# Editing a minibinder against a bacterial VapC toxin

A leucine on one helix of the target, a bacterial VapC family toxin from a type II toxin-antitoxin system, lay at the center of the binding site. Side chains from two helices of a 76-residue minibinder gathered around it. Every structure and binding outcome described here was computed rather than measured.

Target sequence: MNMRRFPKMHVFDANALIAWLRNEPGADEVRKLLLTSPICMAHAINYCEVFYDMIRVEGEEAAQKAMDDLQEVGVTYRDDMNITLCQTAGHIKAVFKRVSLADCFAMALAKQEGATLVTSDHHEFDPLVDKGICKIQFFR

Starting binder: SRIEEFKEIAEQIMERAERDPEFRAIFDKLFDLLLEYLRVRTDRDIDSEEGREFEMDGLLEQIDKVLDILIEKLEQ

That leucine, target Leu35, met Ile3 and Lys7 of binder helix 1 and Phe31, Leu34, Leu35 and Leu38 of helix 2. Further along, binder Leu38 and Thr42 rested against target Trp20, while binder Arg41 and Arg44 formed salt bridges with target Asp69 and Glu58, respectively. Each variant was made from and compared with the current lead, initially the starting binder.

## I3M/E18D/T42M

In binder helix 1, Ile3 packed against target Leu35 and Val73, and Glu18 grazed target Arg4. Thr42, in helix 2, touched target Trp20 and Leu21 and hydrogen-bonded to the Trp20 backbone. The calculation strongly disfavored this variant. No reliable pose emerged, so the loss of the threonine's hydrogen bond was only one possible cause.

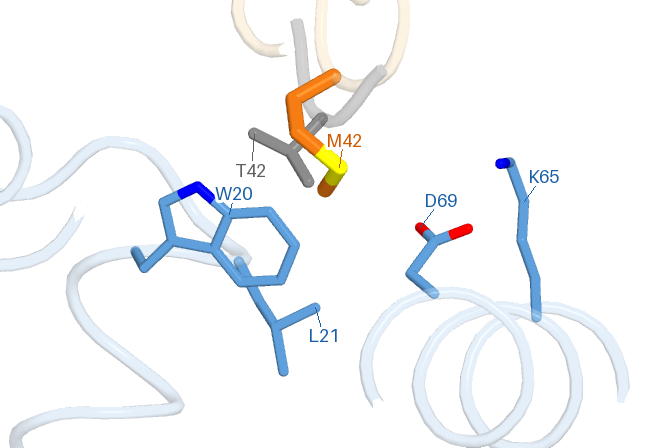
T42M near target Trp20, Leu21, Lys65 and Asp69, with the old side chain gray, the new one orange and target residues blue. Dashes in these pictures mark polar contacts in a single prediction; a bond that most other predictions lack is treated as absent in the text.

## E18K/R24I/Y37F

Binder Glu18 lay at the edge of target Arg4. In helix 2, Arg24 hydrogen-bonded to the backbone of target Met1, and Tyr37 to target Glu72. Together, the edits were predicted to impair binding severely. The binder could not be placed with confidence; removing two hydrogen-bond donors and putting a lysine near an arginine may each have contributed.

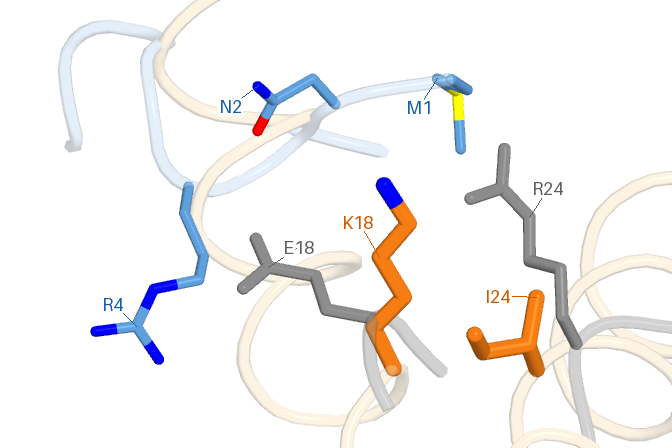
R24I and E18K, overlaid on the earlier pose, with target Met1, Asn2 and Arg4.

## E4L/L35I/R41K

Binder Glu4, in helix 1, had no consistent partner, while binder Leu35 lay against target Arg31, Lys32 and Leu35. Arg41 touched target Asp69 and Glu72 but formed a salt bridge only with Asp69. This variant was predicted to improve binding and became the current lead.

Lys41 paired with both acids and packed against target Trp20. Ile35 kept its predecessor's partners, and Leu4 brushed target Glu72, Val73 and Gly74, although binder Lys7 lost a hydrogen bond to target Ser37. The extra salt bridge and the removal of an acid near Glu72 were both plausible benefits.

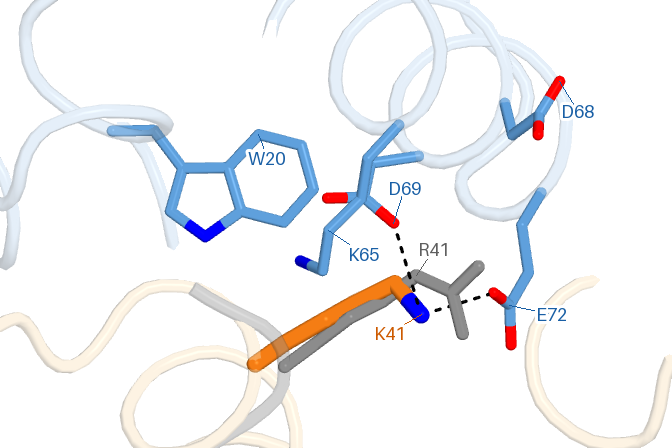
R41K with target Trp20, Lys65, Asp69 and Glu72.

## E11Y

Glu11, in binder helix 1, made no lasting contact with the target. Replacing it with tyrosine left predicted binding essentially unchanged, and the edit was not kept. The ring only skimmed target Phe6, probably burying too little surface to matter.

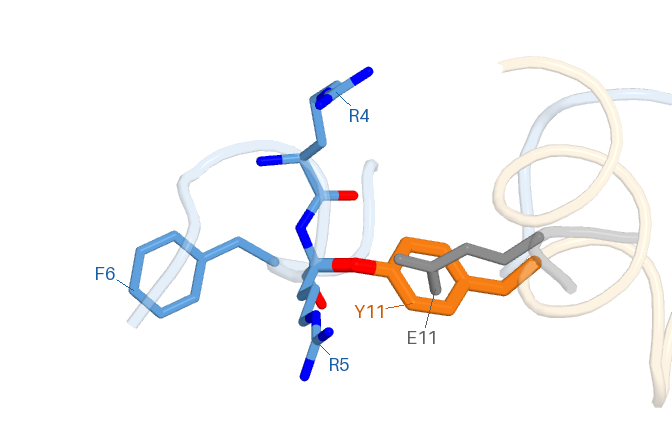
E11Y beside target Arg4, Arg5 and Phe6.

## L34R

Binder Leu34 packed against target Leu35 from helix 2. Arginine here was heavily disfavored by the calculation. There was no dependable pose, but a long, charged side chain likely fitted poorly in the nonpolar cluster around the target leucine.

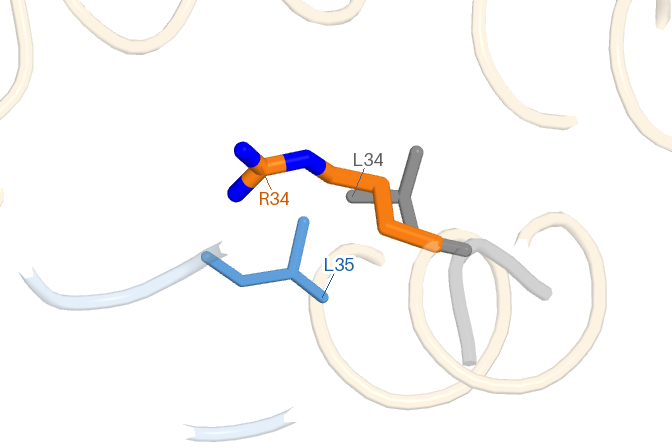
L34R next to target Leu35.

## F31E

One helical turn away, binder Phe31 covered target Leu35 and Thr36. The edit was predicted to impair binding greatly. Glu31 made only glancing contact with target Lys32, Leu35 and Thr36, and binder Ile35 lost its packing against target Arg31 and Lys32. The nearby positive charges apparently could not compensate for the missing aromatic surface.

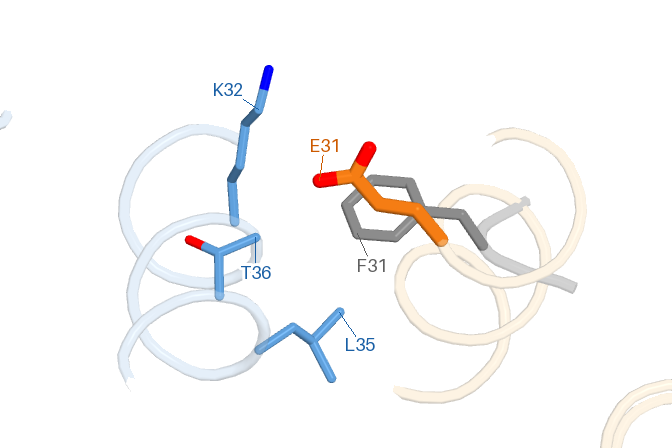
F31E with target Lys32, Leu35 and Thr36.

## F6N

In the current lead, binder Phe6 reached target Leu35 from helix 1. The calculation disfavored asparagine by a wide margin and gave no trustworthy pose. A small polar amide presumably could not replace the ring, whether in covering the leucine or in supporting the binder's own fold.

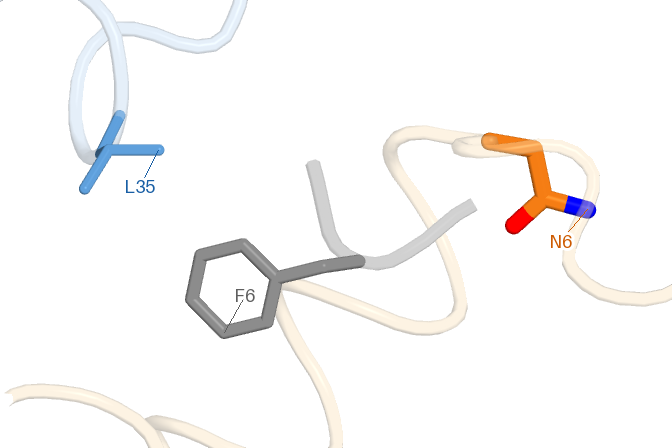
F6N, overlaid on the earlier pose, with target Leu35.

## L4Q/E11D/R19F

All three edits fell in binder helix 1, where Leu4 lightly touched target Glu72, Val73 and Gly74, and Glu11 and Arg19 had no regular partners. The combination was predicted to impair binding. Gln4 and Asp11 made only marginal contacts and Phe19 no steady one, while binder Glu15 gained a salt bridge with target Arg5. These contacts did not explain the decline.

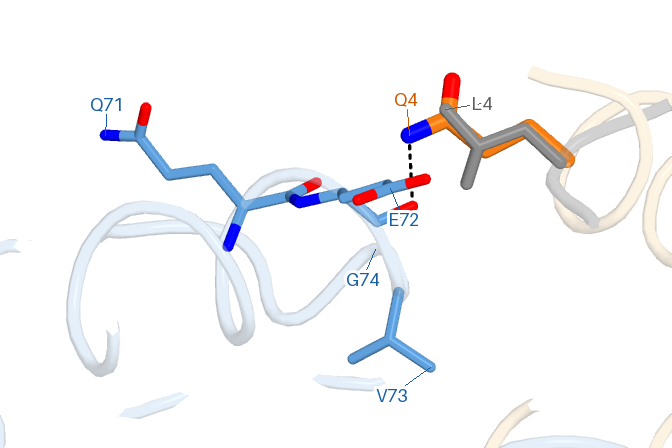
L4Q near target Gln71, Glu72, Val73 and Gly74.

## K41N/T42M/R44Y

Binder Lys41 bridged target Asp69 and Glu72, and Thr42 hydrogen-bonded to the backbone of target Trp20. Arg44, in the loop after helix 2, lay against target Arg22 and paired with Glu58. This variant was strongly disfavored.

Asn41 hydrogen-bonded to target Lys65 and Asp69, Met42 packed against Trp20, Leu21 and Asp69, and Tyr44 scarcely reached the surface. The new contacts probably could not repay the loss of three salt bridges and the threonine's hydrogen bond.

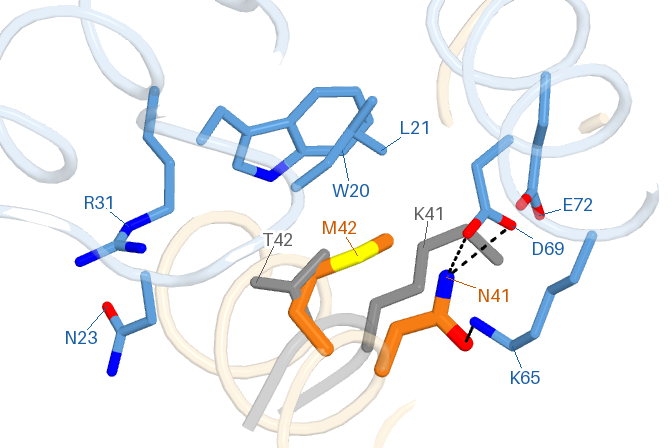
T42M and K41N with target Trp20, Leu21, Lys65, Asp69 and Glu72.

## F6M/Y37H/K41Q

Binder Phe6 rested on target Leu35, Tyr37 hydrogen-bonded to target Glu72, and Lys41 paired with target Asp69 and Glu72. The calculation disfavored these edits. Met6 and His37 kept only faint contact with their partners, and Gln41 replaced both salt bridges with hydrogen bonds. Thinner packing and the lost charge were likely causes, though their shares could not be separated.

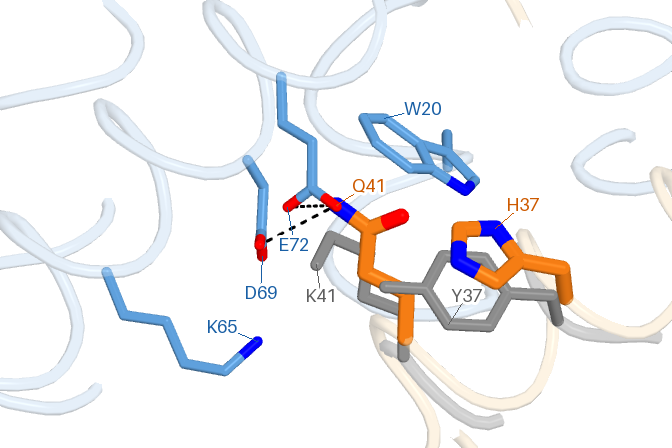
K41Q and Y37H with target Trp20, Lys65, Asp69 and Glu72.

## S1N/E11Y/L60M

Ser1, at the binder's N-terminus, grazed target Glu72; neither Glu11 nor Leu60, in helix 3, had a steady target contact. The calculation favored this variant, making it the current lead.

Asn1 hydrogen-bonded to the backbone of target Glu72, Tyr11 packed against target Arg4, and Met60 stayed off the interface. Binder Tyr37 lost its hydrogen bond to Glu72. Because E11Y alone had been neutral, the gain seemed to need at least one of the other edits.

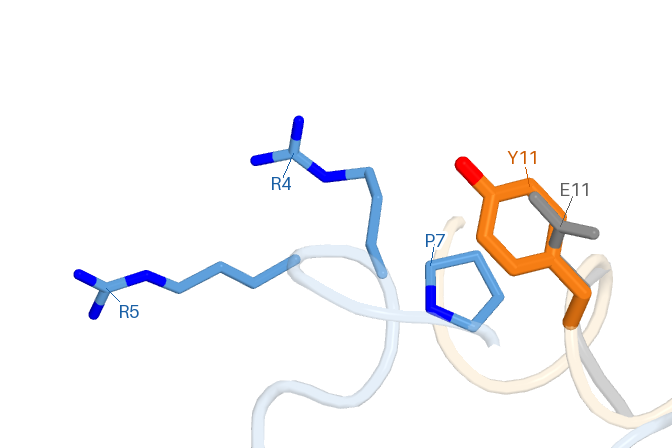
E11Y with target Arg4, Arg5 and Pro7.

## L4F/K7N/T42Y

Binder Leu4 sat loosely by target Val73, while Lys7 packed against target Leu35 and hydrogen-bonded to the backbones of target Leu34 and Val73. Thr42 still met target Trp20 and Leu21. The edits were predicted to impair binding sharply, and no convincing pose was found. Asparagine may have been too short to reach the lysine's partners, and either new ring could have crowded its surroundings.

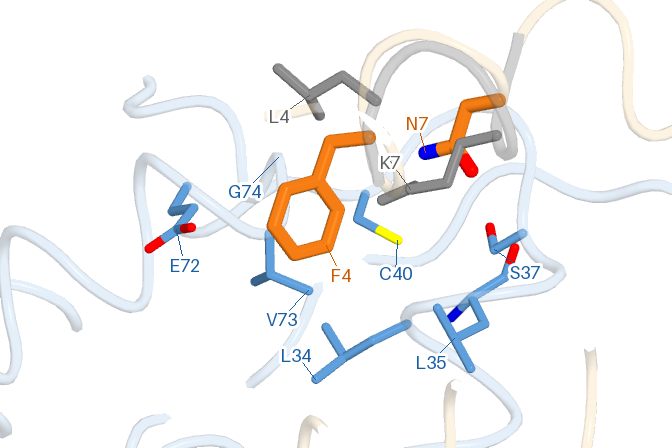
K7N and L4F, overlaid on the earlier pose, with target Leu34, Leu35, Glu72 and Val73.

## L4V/T42V/R44A

These edits replaced binder Leu4, at the rim near target Val73; Thr42, bonded to the target Trp20 backbone; and Arg44, which touched target Arg22 and paired with Glu58. The variant was disfavored. Val4 just reached target Glu72, Val42 preserved the packing without the hydrogen bond, and Ala44 had no stable contact. The two missing polar interactions offered the simplest explanation.

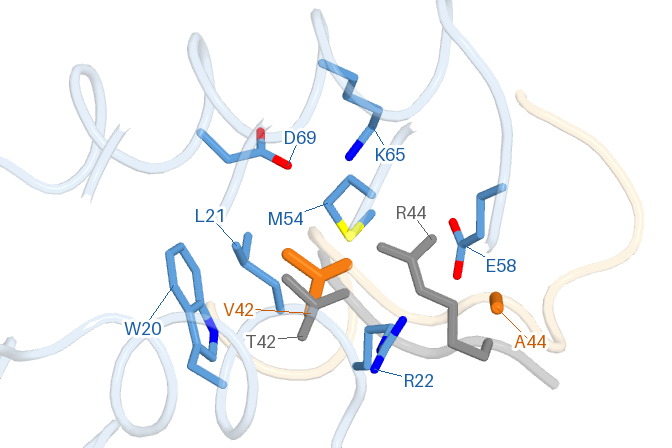
T42V and R44A with target Trp20, Leu21, Arg22 and Glu58.

## L4E

This edit restored the original glutamate in place of binder Leu4, which only brushed target Glu72, Val73 and Gly74. The reversal was predicted to impair binding. Glu4 found no steady partner, binder Asn1 lost its hydrogen bond, and Tyr11 and Met14 lost their packing against target Arg4 and Met3. Repulsion from Glu72 may have shifted helix 1, which would explain how so peripheral a position mattered.

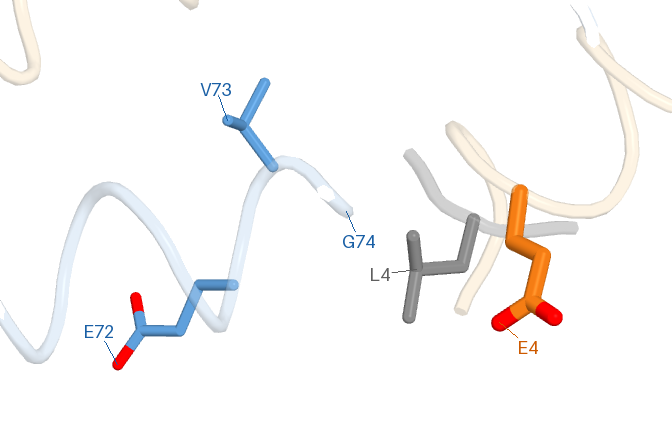
L4E near target Glu72, Val73 and Gly74.

## R39K/T42P/R44S

Binder Arg39, in helix 2, leaned on target Arg31, while Thr42 engaged target Trp20 and Leu21, and Arg44 target Arg22 and Glu58. The calculation disfavored the set. Lys39 stayed against the similarly charged Arg31, Pro42 retained only Leu21, and Ser44 had no lasting partner. Besides the lost hydrogen bond and salt bridge, proline may have distorted the helix end, since binder Lys41 also came off Trp20.

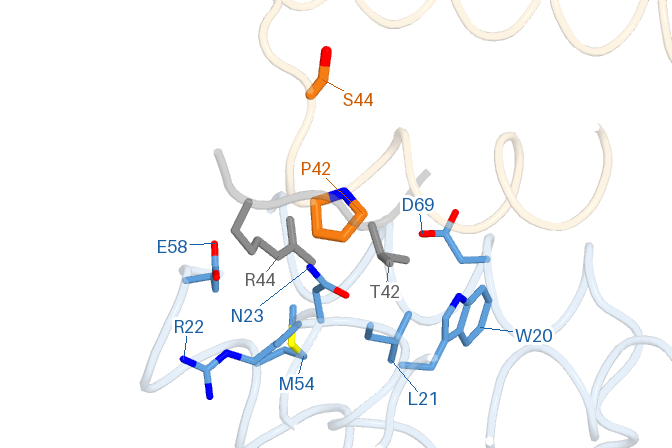
T42P and R44S with target Trp20, Leu21, Arg22 and Glu58.

## A10V

Binder Ala10, in helix 1, made only slight contact with target Leu35. Valine was predicted to improve binding, and this variant took over as the current lead.

Val10 packed against target Thr36 and Pro38. Its neighbor Tyr11 left target Arg4 to lie against target Phe6 and Pro38, hydrogen-bonding to the Phe6 backbone. The two added methyl groups apparently filled spare room and helped the tyrosine settle into a better position.

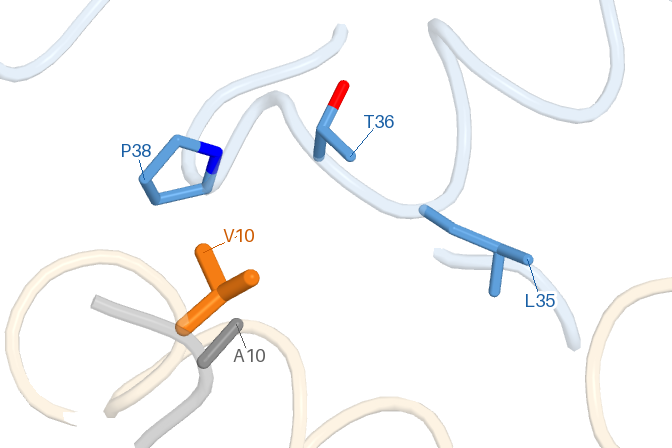
A10V with target Leu35, Thr36 and Pro38.

## K7Q/R24G/R39P

Binder Lys7 hydrogen-bonded to the backbones of target Leu34 and Val73, Arg24 skimmed target Met1, and Arg39 touched target Arg31. This combination was heavily disfavored, with no reliable placement of the binder. Glycine and proline could both have destabilized helix 2, and glutamine may not have reproduced the lysine's bonds.

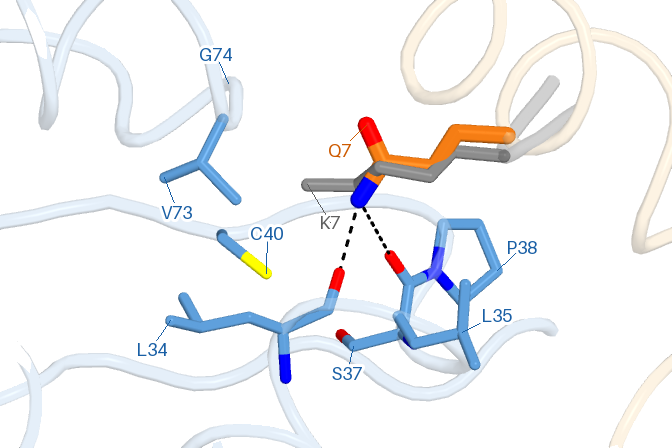
K7Q with target Leu34, Leu35, Ser37 and Val73.

## E18W

Binder Glu18, in helix 1, now had just a glancing contact with target Met1. Tryptophan was predicted to impair binding severely. No dependable pose resulted, and the glutamate's slight contact did not account for so large an effect.

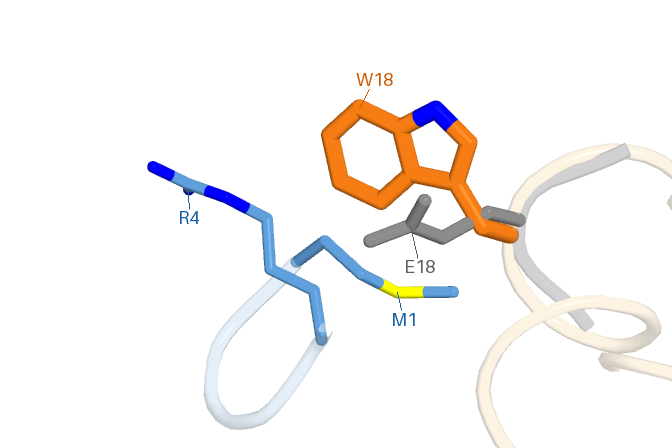
E18W, overlaid on the earlier pose, with target Met1 and Arg4.

## F6W/K41A/R44S

Binder Phe6 packed against target Leu35, Lys41 paired with target Asp69 and Glu72, and Arg44 with target Glu58. The calculation strongly disfavored the variant. Trp6 and Ser44 made no consistent contact, and Ala41 kept only its backbone hydrogen bond to target Lys65. Binder Val10 also lost its packing, and Tyr11 its bond to target Phe6, suggesting damage at both ends of the interface.

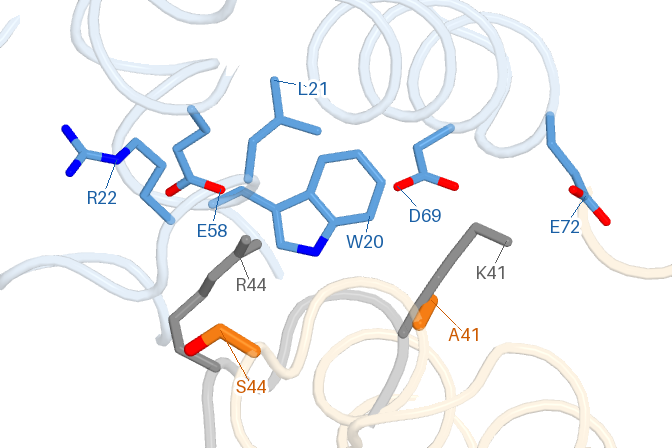
K41A and R44S with target Trp20, Glu58, Asp69 and Glu72.

## S1N/E4L/A10V/E11Y/L35I/R41K/L60M

The best design overall was the A10V variant, which carried these seven edits. It was predicted to bind far better than the starting binder, and its interface was modelled with confidence.

Final binder: NRILEFKEIVYQIMERAERDPEFRAIFDKLFDLLIEYLRVKTDRDIDSEEGREFEMDGLMEQIDKVLDILIEKLEQ

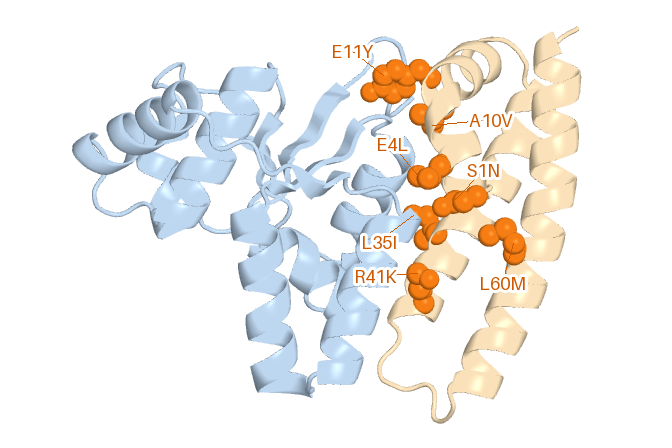
The whole final complex, with the target pale blue, the binder pale orange and side chains that differ from the start as orange spheres.

The predictions favored a nonpolar collar around target Leu35, built from binder Phe6, Phe31, Leu34, Ile35 and Leu38. Single polar or charged replacements at 6, 31 and 34 were each very costly. Beside this collar, valine was preferred to alanine at 10, the only gain traced to a single edit. With it, Tyr11 lay along target Phe6, Pro7, Lys8 and Pro38.

Around that core, the favored designs matched the target's polar groups. Binder Lys41 and Arg44 supplied positive charges for target Asp69, Glu72 and Glu58, while the small hydroxyl-bearing Thr42, the long Lys7 and the terminal Asn1 hydrogen-bonded to the target backbone. Every variant that removed Lys7, Thr42 or the charge at 41 or 44 was disfavored, although each carried several edits.

The predictions also argued against glutamate in place of binder Leu4, tryptophan at 18 and, less directly, proline or glycine in helix 2. Even lightly touching positions such as 4 and 18 were not free to vary.